User: The target is urease accessory protein UreE 1 from Pseudomonas syringae pv. tomato, and the binder is an antibody Fv.

Target sequence: MLILDRILGQASDPALADRLHDLSHAGQVETLSLSGSDIQRHRLRLASDRGTDCAIRLERHQQLRNGSVLMLDSQRAIVVQMQDQHYLDLLPRDSAAALELGYFAGNMHWAVRFAGDTLQIPLNGPEADYLERLAPMLADGRVRRA

Starting design: VH: QVQLQESGPGLVKPSETLSLTCTVSGFSVSDYDWHWVRQAPGKGLEWLGVIDDDLDTYYNTPFTSRLTISVDTSKNQFSLKLSSVTAADTAVYYCARNESGAFDHWGQGTLVTVSS VL: EIVLTQSPDFQSVTPKEKVTITCRASQSVYNNLHWYQQKPDQSPKLLIKHATTLQSGIPSRFSGSGSGTDFTLTINSLEAEDAATYYCQQHNSFPLTFGQGTKLEIK

Here is the predicted structure of the unmutated complex.
Amino acid sequence: MLILDRILGQASDPALADRLHDLSHAGQVETLSLSGSDIQRHRLRLASDRGTDCAIRLERHQQLRNGSVLMLDSQRAIVVQMQDQHYLDLLPRDSAAALELGYFAGNMHWAVRFAGDTLQIPLNGPEADYLERLAPMLADGRVRRA
Amino acid sequence: QVQLQESGPGLVKPSETLSLTCTVSGFSVSDYDWHWVRQAPGKGLEWLGVIDDDLDTYYNTPFTSRLTISVDTSKNQFSLKLSSVTAADTAVYYCARNESGAFDHWGQGTLVTVSS
Amino acid sequence: EIVLTQSPDFQSVTPKEKVTITCRASQSVYNNLHWYQQKPDQSPKLLIKHATTLQSGIPSRFSGSGSGTDFTLTINSLEAEDAATYYCQQHNSFPLTFGQGTKLEIK
Repeated sequence: MLILDRILGQASDPALADRLHDLSHAGQVETLSLSGSDIQRHRLRLASDRGTDCAIRLERHQQLRNGSVLMLDSQRAIVVQMQDQHYLDLLPRDSAAALELGYFAGNMHWAVRFAGDTLQIPLNGPEADYLERLAPMLADGRVRRA
Repeated sequence: QVQLQESGPGLVKPSETLSLTCTVSGFSVSDYDWHWVRQAPGKGLEWLGVIDDDLDTYYNTPFTSRLTISVDTSKNQFSLKLSSVTAADTAVYYCARNESGAFDHWGQGTLVTVSS
Repeated sequence: EIVLTQSPDFQSVTPKEKVTITCRASQSVYNNLHWYQQKPDQSPKLLIKHATTLQSGIPSRFSGSGSGTDFTLTINSLEAEDAATYYCQQHNSFPLTFGQGTKLEIK
């Protein structure tokens, strides 16, 4: 049973991105699929998508996130994938508000998706942080939560 | 100042259960992973198992059917029970804290002799 | 299970000489290897963690090197108090395992 006791970085980190890209093209990236409740834990046991039996055993100051890299060498990587991706759903009042919201979300580098008239923001942190940034548009009614 | 102290009977009869307790000072037993390691007379170190803060246990393969590690948070202690003992289980038993993969704190050890 | 093989099993050495002890893992443990010193009737004492990092309070004459499968503990100028048994231990995979030990004696 492999012990994973350190977070090496995030999959989005520039220092790791090229190495992970190369390993991904070679089919050498394994994922650990975690629920929202599991990602809060420092101790858990699960198998990767490739069947590797893993024991996660992190120090208390470390926090797993979607995209956390737990193993990386020249031949493979193990990366956390969140099972339950939560979204903040937003409904613009009209076409002008939709353009403003889309531009704002683009400037924030949020990887949004669209469902009809709804703009959906993936939550990779506390919802309150996103609502704070959106507060002017929510307060004047340009945008509302769906 | 972290201190670990093993306690329990020094003599156990064959086929009975060896029972040891480690008392932890300086930290809460709920905050770390706690291990048992033993050393037969004149032999090397043998890892027995661990209990973590979620009360999950991992046991060395030869002991999976006989070993129980448990925690008593009210007394700040963790314990070892090894059932069906034989003379081969005669050893000094250590409790230890593991920090980032290394055993940085050890109890002083307690000799347990299995004899009729 | 990862087997750790130490060499030599036993060594008799002259004070102030350089001593090397090796540990070979049956498969890669990366840098997840630690060294301990044990004197007679005492608990093991952590010397080196993660192959190369000297534990706080350990004399600088001790050093560790290696990665993957081949590791070395070095004592650069042996002192009489260094007569002990030395163990390597891996924390790459459960079960945790120790080497069989290397006993050092002073001539």

How does this design sit on the target?

Expert: The structures and outcomes described here are a model's predictions, unverified by measurement. Numbering is sequential along each chain, and binder residues are marked VH or VL.

Aspartates in CDR-H1 and CDR-H2 form salt bridges with target Arg43, Arg57 and Arg60. CDR-L3 pairs its backbone with target Met1 and Ile3, while VL Phe94 rests against those residues, Ala55 and Arg57. In CDR-L1, VL Tyr30 meets target Met71 and Asp73, and VL Asn31 hydrogen-bonds to target Arg6.

User: What does mutating VL serine 93 to glutamine do?

Expert: This variant is a slightly better predicted binder and becomes the parent, the design on which further mutations are made. Either residue at this CDR-L3 position only grazes target Met1, Leu2 and Ile3, so the contacts do not explain the gain.

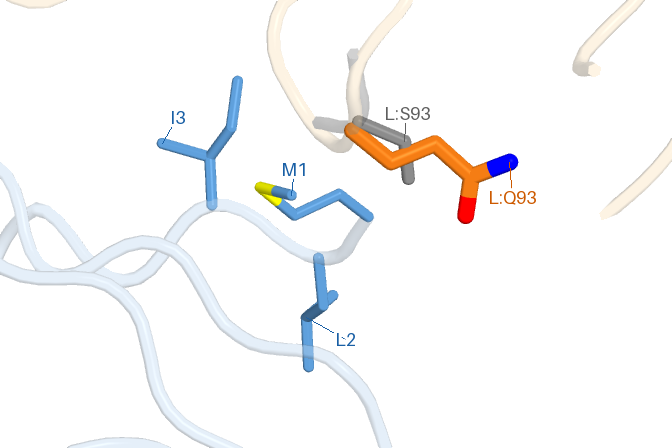
VL serine 93 to glutamine, with the old side chain gray, the new one orange, and target Met1, Leu2 and Ile3 blue. In every panel, a dashed line is a polar contact in that particular model; the text counts only contacts that most of the models share.

User: What about VL histidine 91 to asparagine with VL glutamine 93 to serine?

Expert: Predicted binding is about the same, so the parent stays. In CDR-L3, VL Asn91 keeps the hydrogen bond to target Asp5 but gives up packing against Ile3. VL Ser93 remains peripheral, and the VH aspartates gain some arginine contacts and lose others.

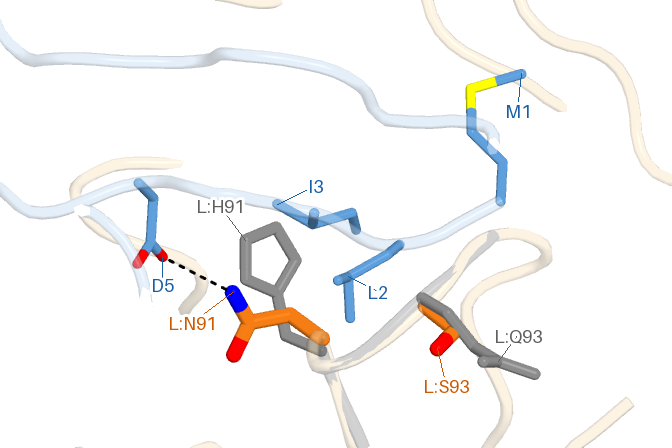
VL histidine 91 to asparagine and glutamine 93 to serine, beside target Met1, Leu2, Ile3 and Asp5.

User: And VH glutamate 99 to serine with VL glutamine 93 to serine?

Expert: The pair is computed to be neutral and is not kept. VH Ser99, in CDR-H3, removes a negative charge near target Glu59, while VL Ser93 makes the same faint contacts as glutamine. Any relief from repulsion does not show in this combination.

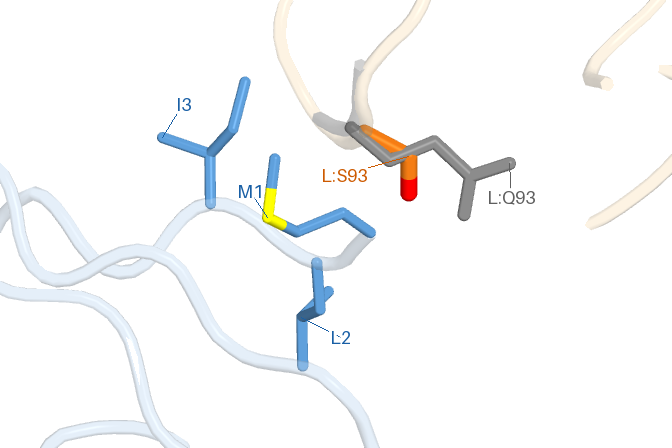
VL glutamine 93 to serine, near target Met1, Leu2 and Ile3.

User: Suppose VH glutamate 99 to serine comes with VL histidine 91 to asparagine?

Expert: This is expected to bind much like the parent, which stays. The like-charge pairing with target Glu59 disappears and the bond to Asp5 survives, but VL Asn91 does not pack against Ile3. VL Tyr30 also loosens its contact with target Met71 and Asp73, so gains and losses may cancel.

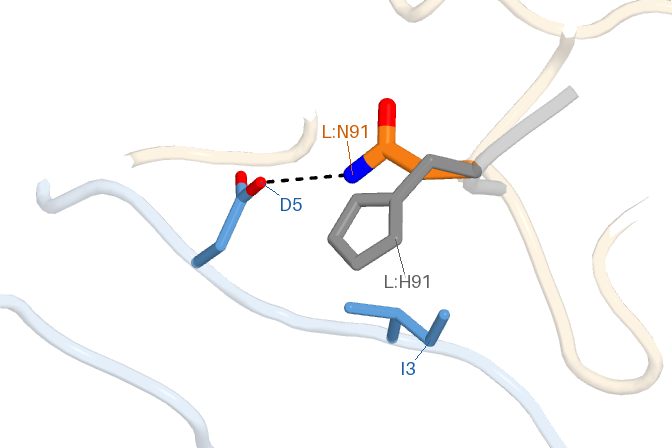
VL histidine 91 to asparagine, with target Ile3 and Asp5.

User: How about VL asparagine 31 to aspartate plus VL phenylalanine 94 to glutamate?

Expert: That variant is a poorer predicted binder and is dropped. It cannot be placed reliably on the target, so its contacts are unknown. Putting a charge where the ring lies against target Met1, Ile3 and Ala55 plausibly spoils a nonpolar contact, though neither mutation is isolated here.

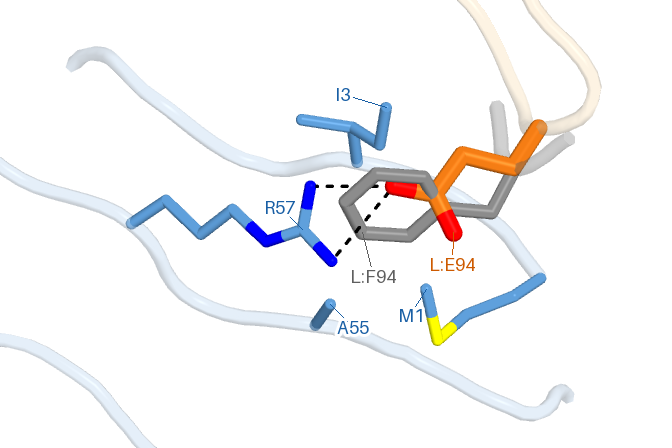
VL phenylalanine 94 to glutamate, with target Met1, Ile3, Ala55 and Arg57.

User: What happens with VL glutamine 93 to valine?

Expert: The computed effect is negligible, and glutamine stays. Valine settles against target Met1 and Leu2, which glutamine only brushes, but added nonpolar contact here seems to count for little.

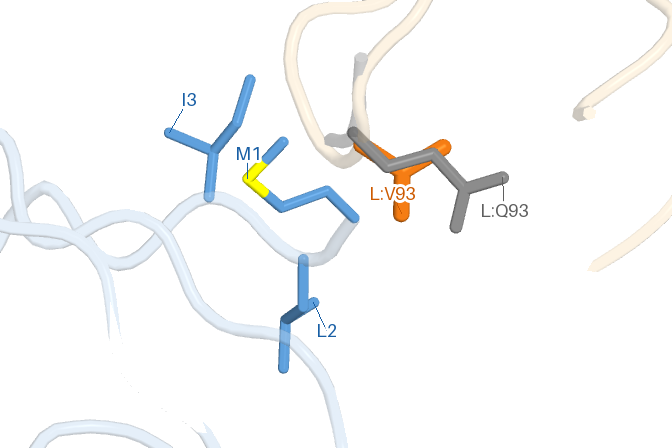
VL glutamine 93 to valine, beside target Met1, Leu2 and Ile3.

User: And VL asparagine 31 to tyrosine?

Expert: This is expected to be a weaker binder, so it is set aside. The asparagine hydrogen-bonds to Arg6 in a target loop, whereas the tyrosine variant has no dependable modelled placement. A bulky ring may fit poorly where a short polar group meets the arginine.

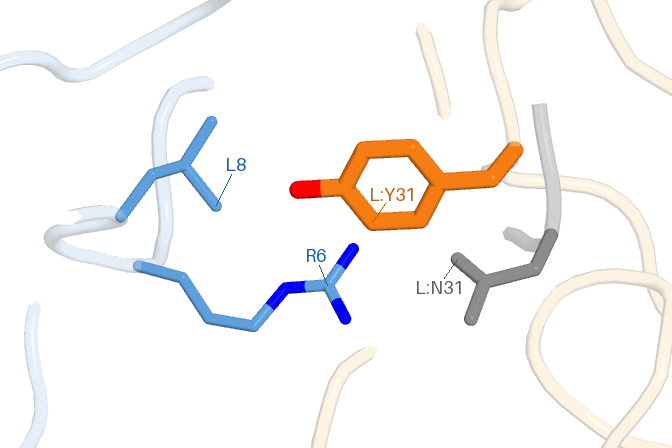
VL asparagine 31 to tyrosine, near target Arg6 and Leu8.

User: What of VL glutamine 93 to valine with VL phenylalanine 94 to tryptophan?

Expert: Predicted binding hardly moves, and the parent stands. VL Trp94 preserves the backbone bond and the ring's packing and also reaches target Arg45, while VL Val93 lies against target Met1 and Leu2. The site appears to accommodate a larger ring without rewarding it.

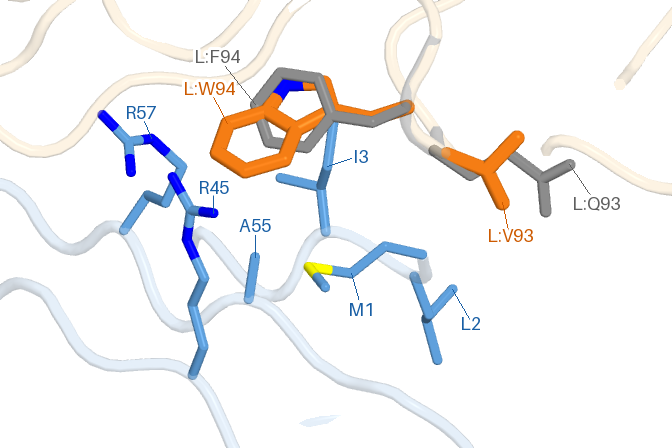
VL glutamine 93 to valine and phenylalanine 94 to tryptophan, with target Met1, Leu2, Ile3, Arg45, Ala55 and Arg57.

User: How does VH aspartate 104 to serine fare with VL asparagine 31 to aspartate?

Expert: The pair is computed to be favorable, and this variant becomes the parent. VL Asp31 turns the hydrogen bond with target Arg6 into a salt bridge, adding a complementary charge with almost no change in shape. VH position 104, in CDR-H3, has no lasting target contact either way. The salt bridge is the likelier cause, but this variant cannot separate the two.

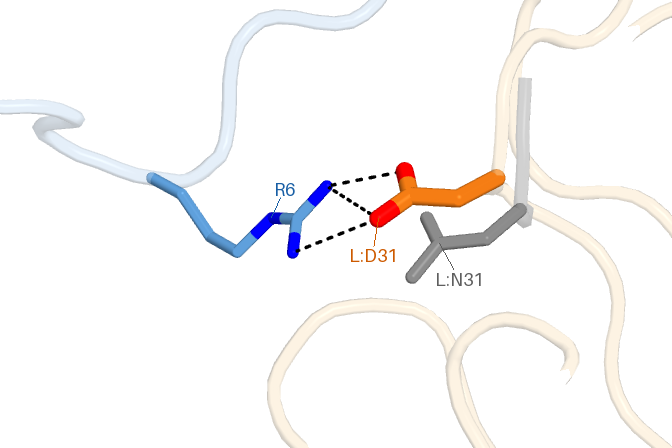
VL asparagine 31 to aspartate, beside target Arg6.

User: What about VH asparagine 98 to glutamine and VL phenylalanine 94 to isoleucine?

Expert: It is a comparable predicted binder, and neither mutation is kept. VL Ile94 retains the backbone bond and the packing with target Met1 and Ile3 but loses Arg57. VH Gln98, in CDR-H3, just reaches that arginine, where asparagine has no steady contact. New CDR-H2 contacts with target Arg41 and His42 may offset the missing ring.

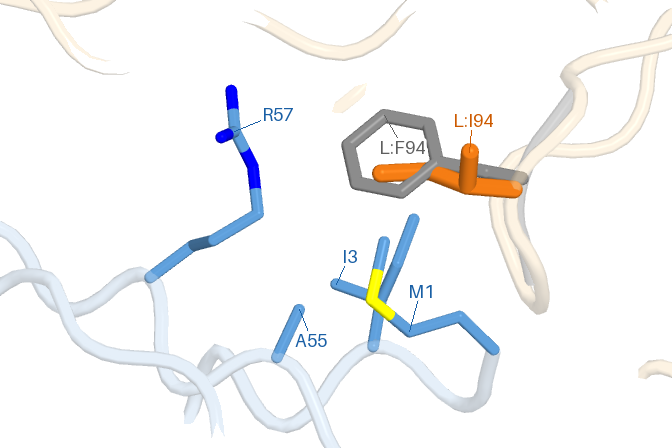
VL phenylalanine 94 to isoleucine, with target Met1, Ile3, Ala55 and Arg57.

User: And VL phenylalanine 94 to tyrosine?

Expert: That is probably a poorer predicted binder, so phenylalanine stays. Tyrosine keeps the existing contacts and adds a hydrogen bond to target Arg57, so the contacts offer no clear explanation. One possibility is that stripping water from the hydroxyl costs more than the bond returns.

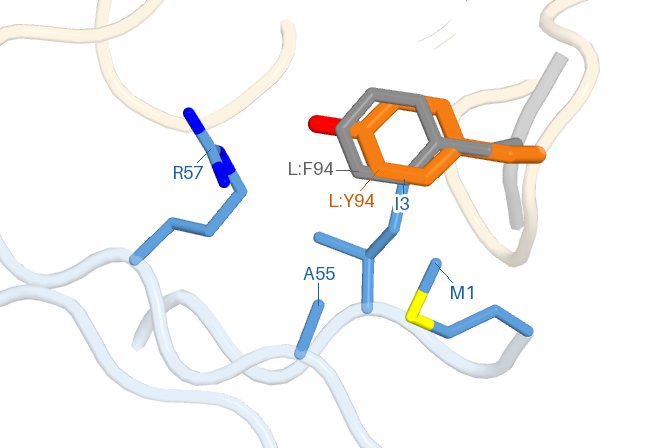
VL phenylalanine 94 to tyrosine, among target Met1, Ile3, Ala55 and Arg57.

User: What follows from VL tyrosine 30 to asparagine with VL phenylalanine 94 to leucine?

Expert: Expected binding is level with the parent, which is retained. VL Asn30 loses tyrosine's packing against target Met71 and Asp73 and its hydrogen bond to Asp73, merely skimming that strand. VL Leu94 holds target Met1 and Ile3 but lets go of Arg57, suggesting that the nonpolar pair matters more.

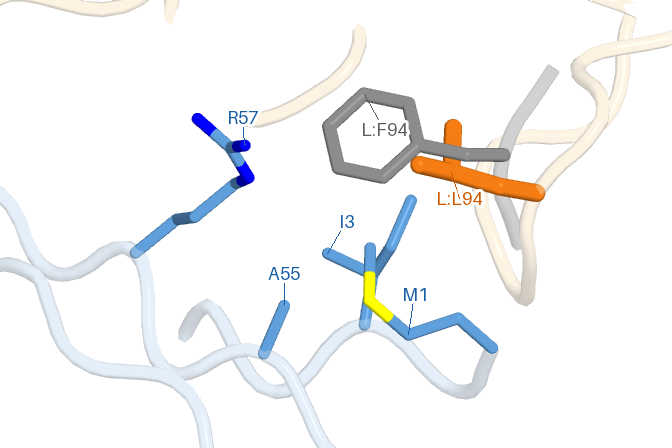
VL phenylalanine 94 to leucine, with target Met1, Ile3, Ala55 and Arg57.

User: And VL tyrosine 30 to asparagine with VL glutamine 93 to serine?

Expert: This variant is expected to be a stronger binder and becomes the parent. VL Asn30 rests against target Asp73, without tyrosine's hydrogen bond or Met71 contact, and VL Ser93 still only brushes the target's first residues. These contacts do not account for the gain, and neither mutation can take sole credit.

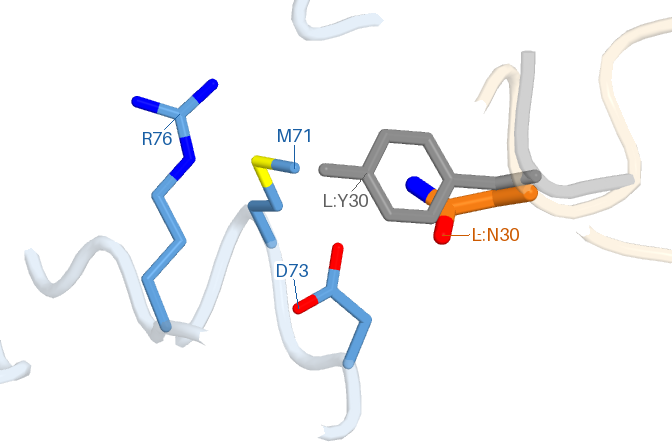
VL tyrosine 30 to asparagine, near target Met71, Asp73 and Arg76.

User: On this parent, what do VH glutamate 99 to serine and VL histidine 91 to asparagine do?

Expert: They are again computed to be neutral and are left out. VL Asn91 keeps histidine's hydrogen bond to target Asp5. VH Ser99 lightly touches target Glu59, but VH Glu99 has no steady contact in this parent, so there may be little repulsion to remove.

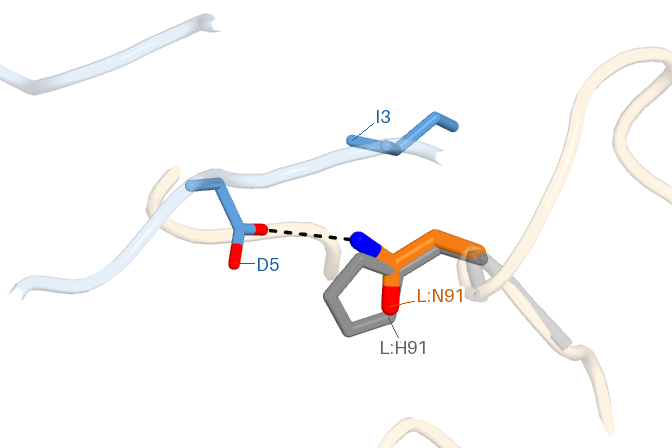
VL histidine 91 to asparagine, beside target Ile3 and Asp5.

User: What about VH leucine 55 to glycine?

Expert: Predicted binding is essentially unchanged, and leucine stays. Neither residue at this CDR-H2 position engages the target consistently. Nearby VH Asp53 and Asp54 lose contacts with target Arg43, which suggests those contacts are dispensable.

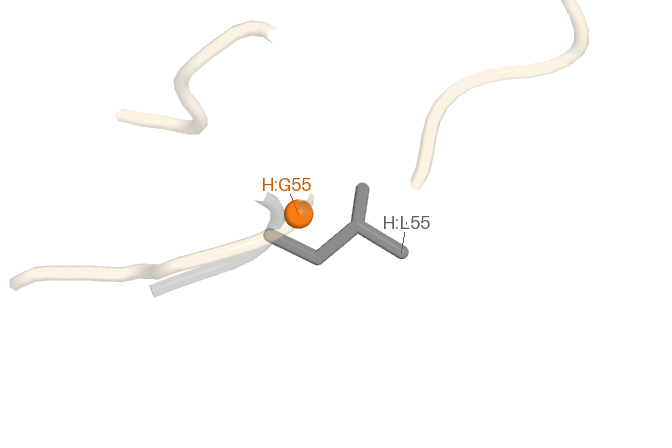
VH leucine 55 to glycine, with no target residue near enough to draw.

User: How about VL asparagine 30 to threonine with VL asparagine 32 to aspartate?

Expert: Together they are computed to be unfavorable and are discarded. VL Thr30 leans on target Met71 instead of Asp73. VL Asp32 loses the hydrogen bond to target Arg6 and brings a negative charge close to target Asp5. That repulsion is a plausible cause, although the threonine could contribute.

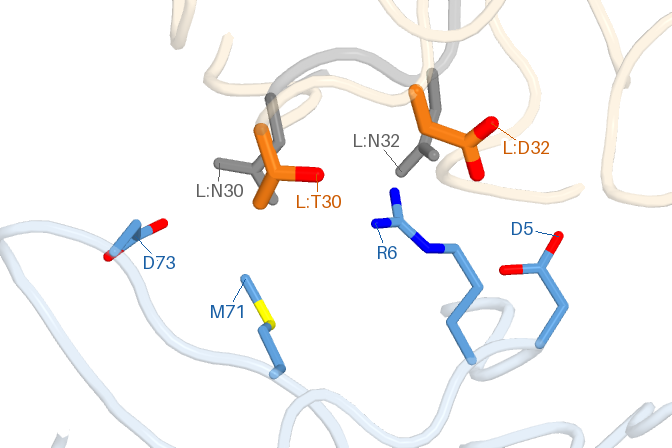
VL asparagine 30 to threonine and asparagine 32 to aspartate, with target Asp5, Arg6, Met71 and Asp73.

User: And VH aspartate 52 to glutamate with VL serine 93 to tyrosine?

Expert: The result is a similar predicted binder, so the parent holds. In CDR-H2, the longer VH Glu52 keeps the salt bridge to target Arg57 and shifts its packing from Arg43 to Arg57. VL Tyr93 adds packing against target Met1 and Leu2, with no evident benefit, much like valine.

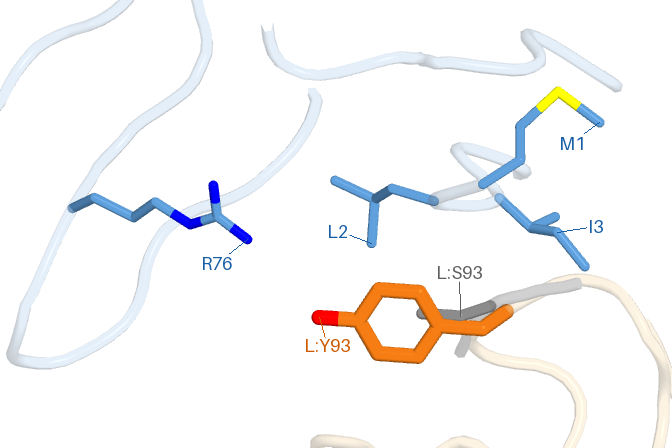
VL serine 93 to tyrosine, near target Met1, Leu2, Ile3 and Arg76.

User: What does VL aspartate 31 to asparagine do?

Expert: The variant is expected to be a weaker binder, so aspartate stays. The salt bridge to target Arg6 reverts to a hydrogen bond, and VL Asn32 loses its own bond to that arginine, amid other shifts. This reversal isolates VL position 31 and supports the inference that its negative charge helps.

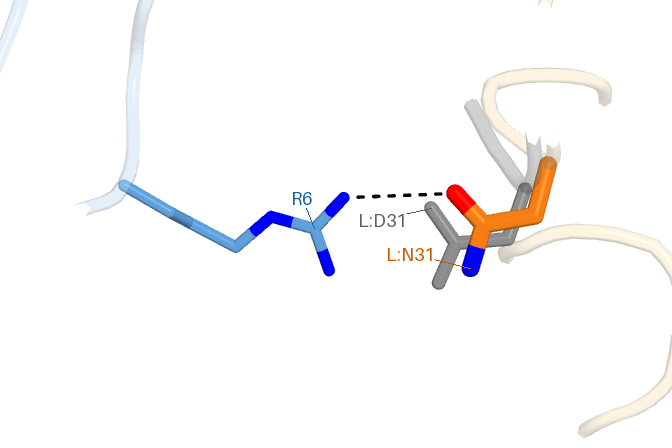
VL aspartate 31 to asparagine, beside target Arg6.

User: Which design comes out best overall?

Expert: It is the one carrying VH aspartate 104 to serine, VL tyrosine 30 to asparagine and VL asparagine 31 to aspartate, with the original VL Ser93 restored. It is a far better predicted binder than the start, with moderate confidence in the modelled interface.

Final design: VH: QVQLQESGPGLVKPSETLSLTCTVSGFSVSDYDWHWVRQAPGKGLEWLGVIDDDLDTYYNTPFTSRLTISVDTSKNQFSLKLSSVTAADTAVYYCARNESGAFSHWGQGTLVTVSS VL: EIVLTQSPDFQSVTPKEKVTITCRASQSVNDNLHWYQQKPDQSPKLLIKHATTLQSGIPSRFSGSGSGTDFTLTINSLEAEDAATYYCQQHNSFPLTFGQGTKLEIK

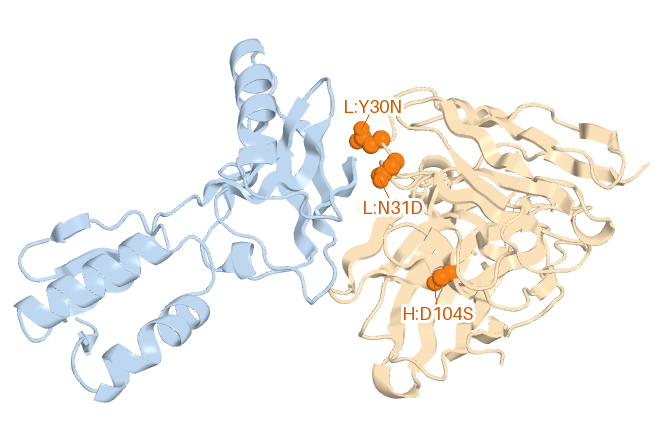
The whole final complex, with the target pale blue, the binder pale orange and side chains that differ from the start as orange spheres.

User: What does this target want from a binder?

Expert: The predictions favor acidic side chains facing its arginines. The clearest case is VL Asp31 at target Arg6, beside a neutral VL Asn32. VH Asp31, Asp33, Asp52 and Asp53 form the salt bridges to target Arg43, Arg57 and Arg60, although no variant removes their charges.

They also favor CDR-L3 backbone pairing through VL Asn92 and Phe94, with a hydrophobic side chain at VL 94 covering target Met1 and Ile3. Tryptophan, isoleucine and leucine appear tolerated there, each alongside another mutation. At VL 91, histidine or asparagine can hydrogen-bond to target Asp5. Asparagine at VL 30 is favored together with serine at VL 93, where extra packing shows no benefit.

The predictions argue against tyrosine at VL 31 and probably at VL 94. On the less direct evidence of paired mutations, they also discourage an acid at VL 94, on the nonpolar patch, or at VL 32, next to target Asp5. Negative charge seems to help where it meets an arginine without displacing nonpolar packing or approaching another acid.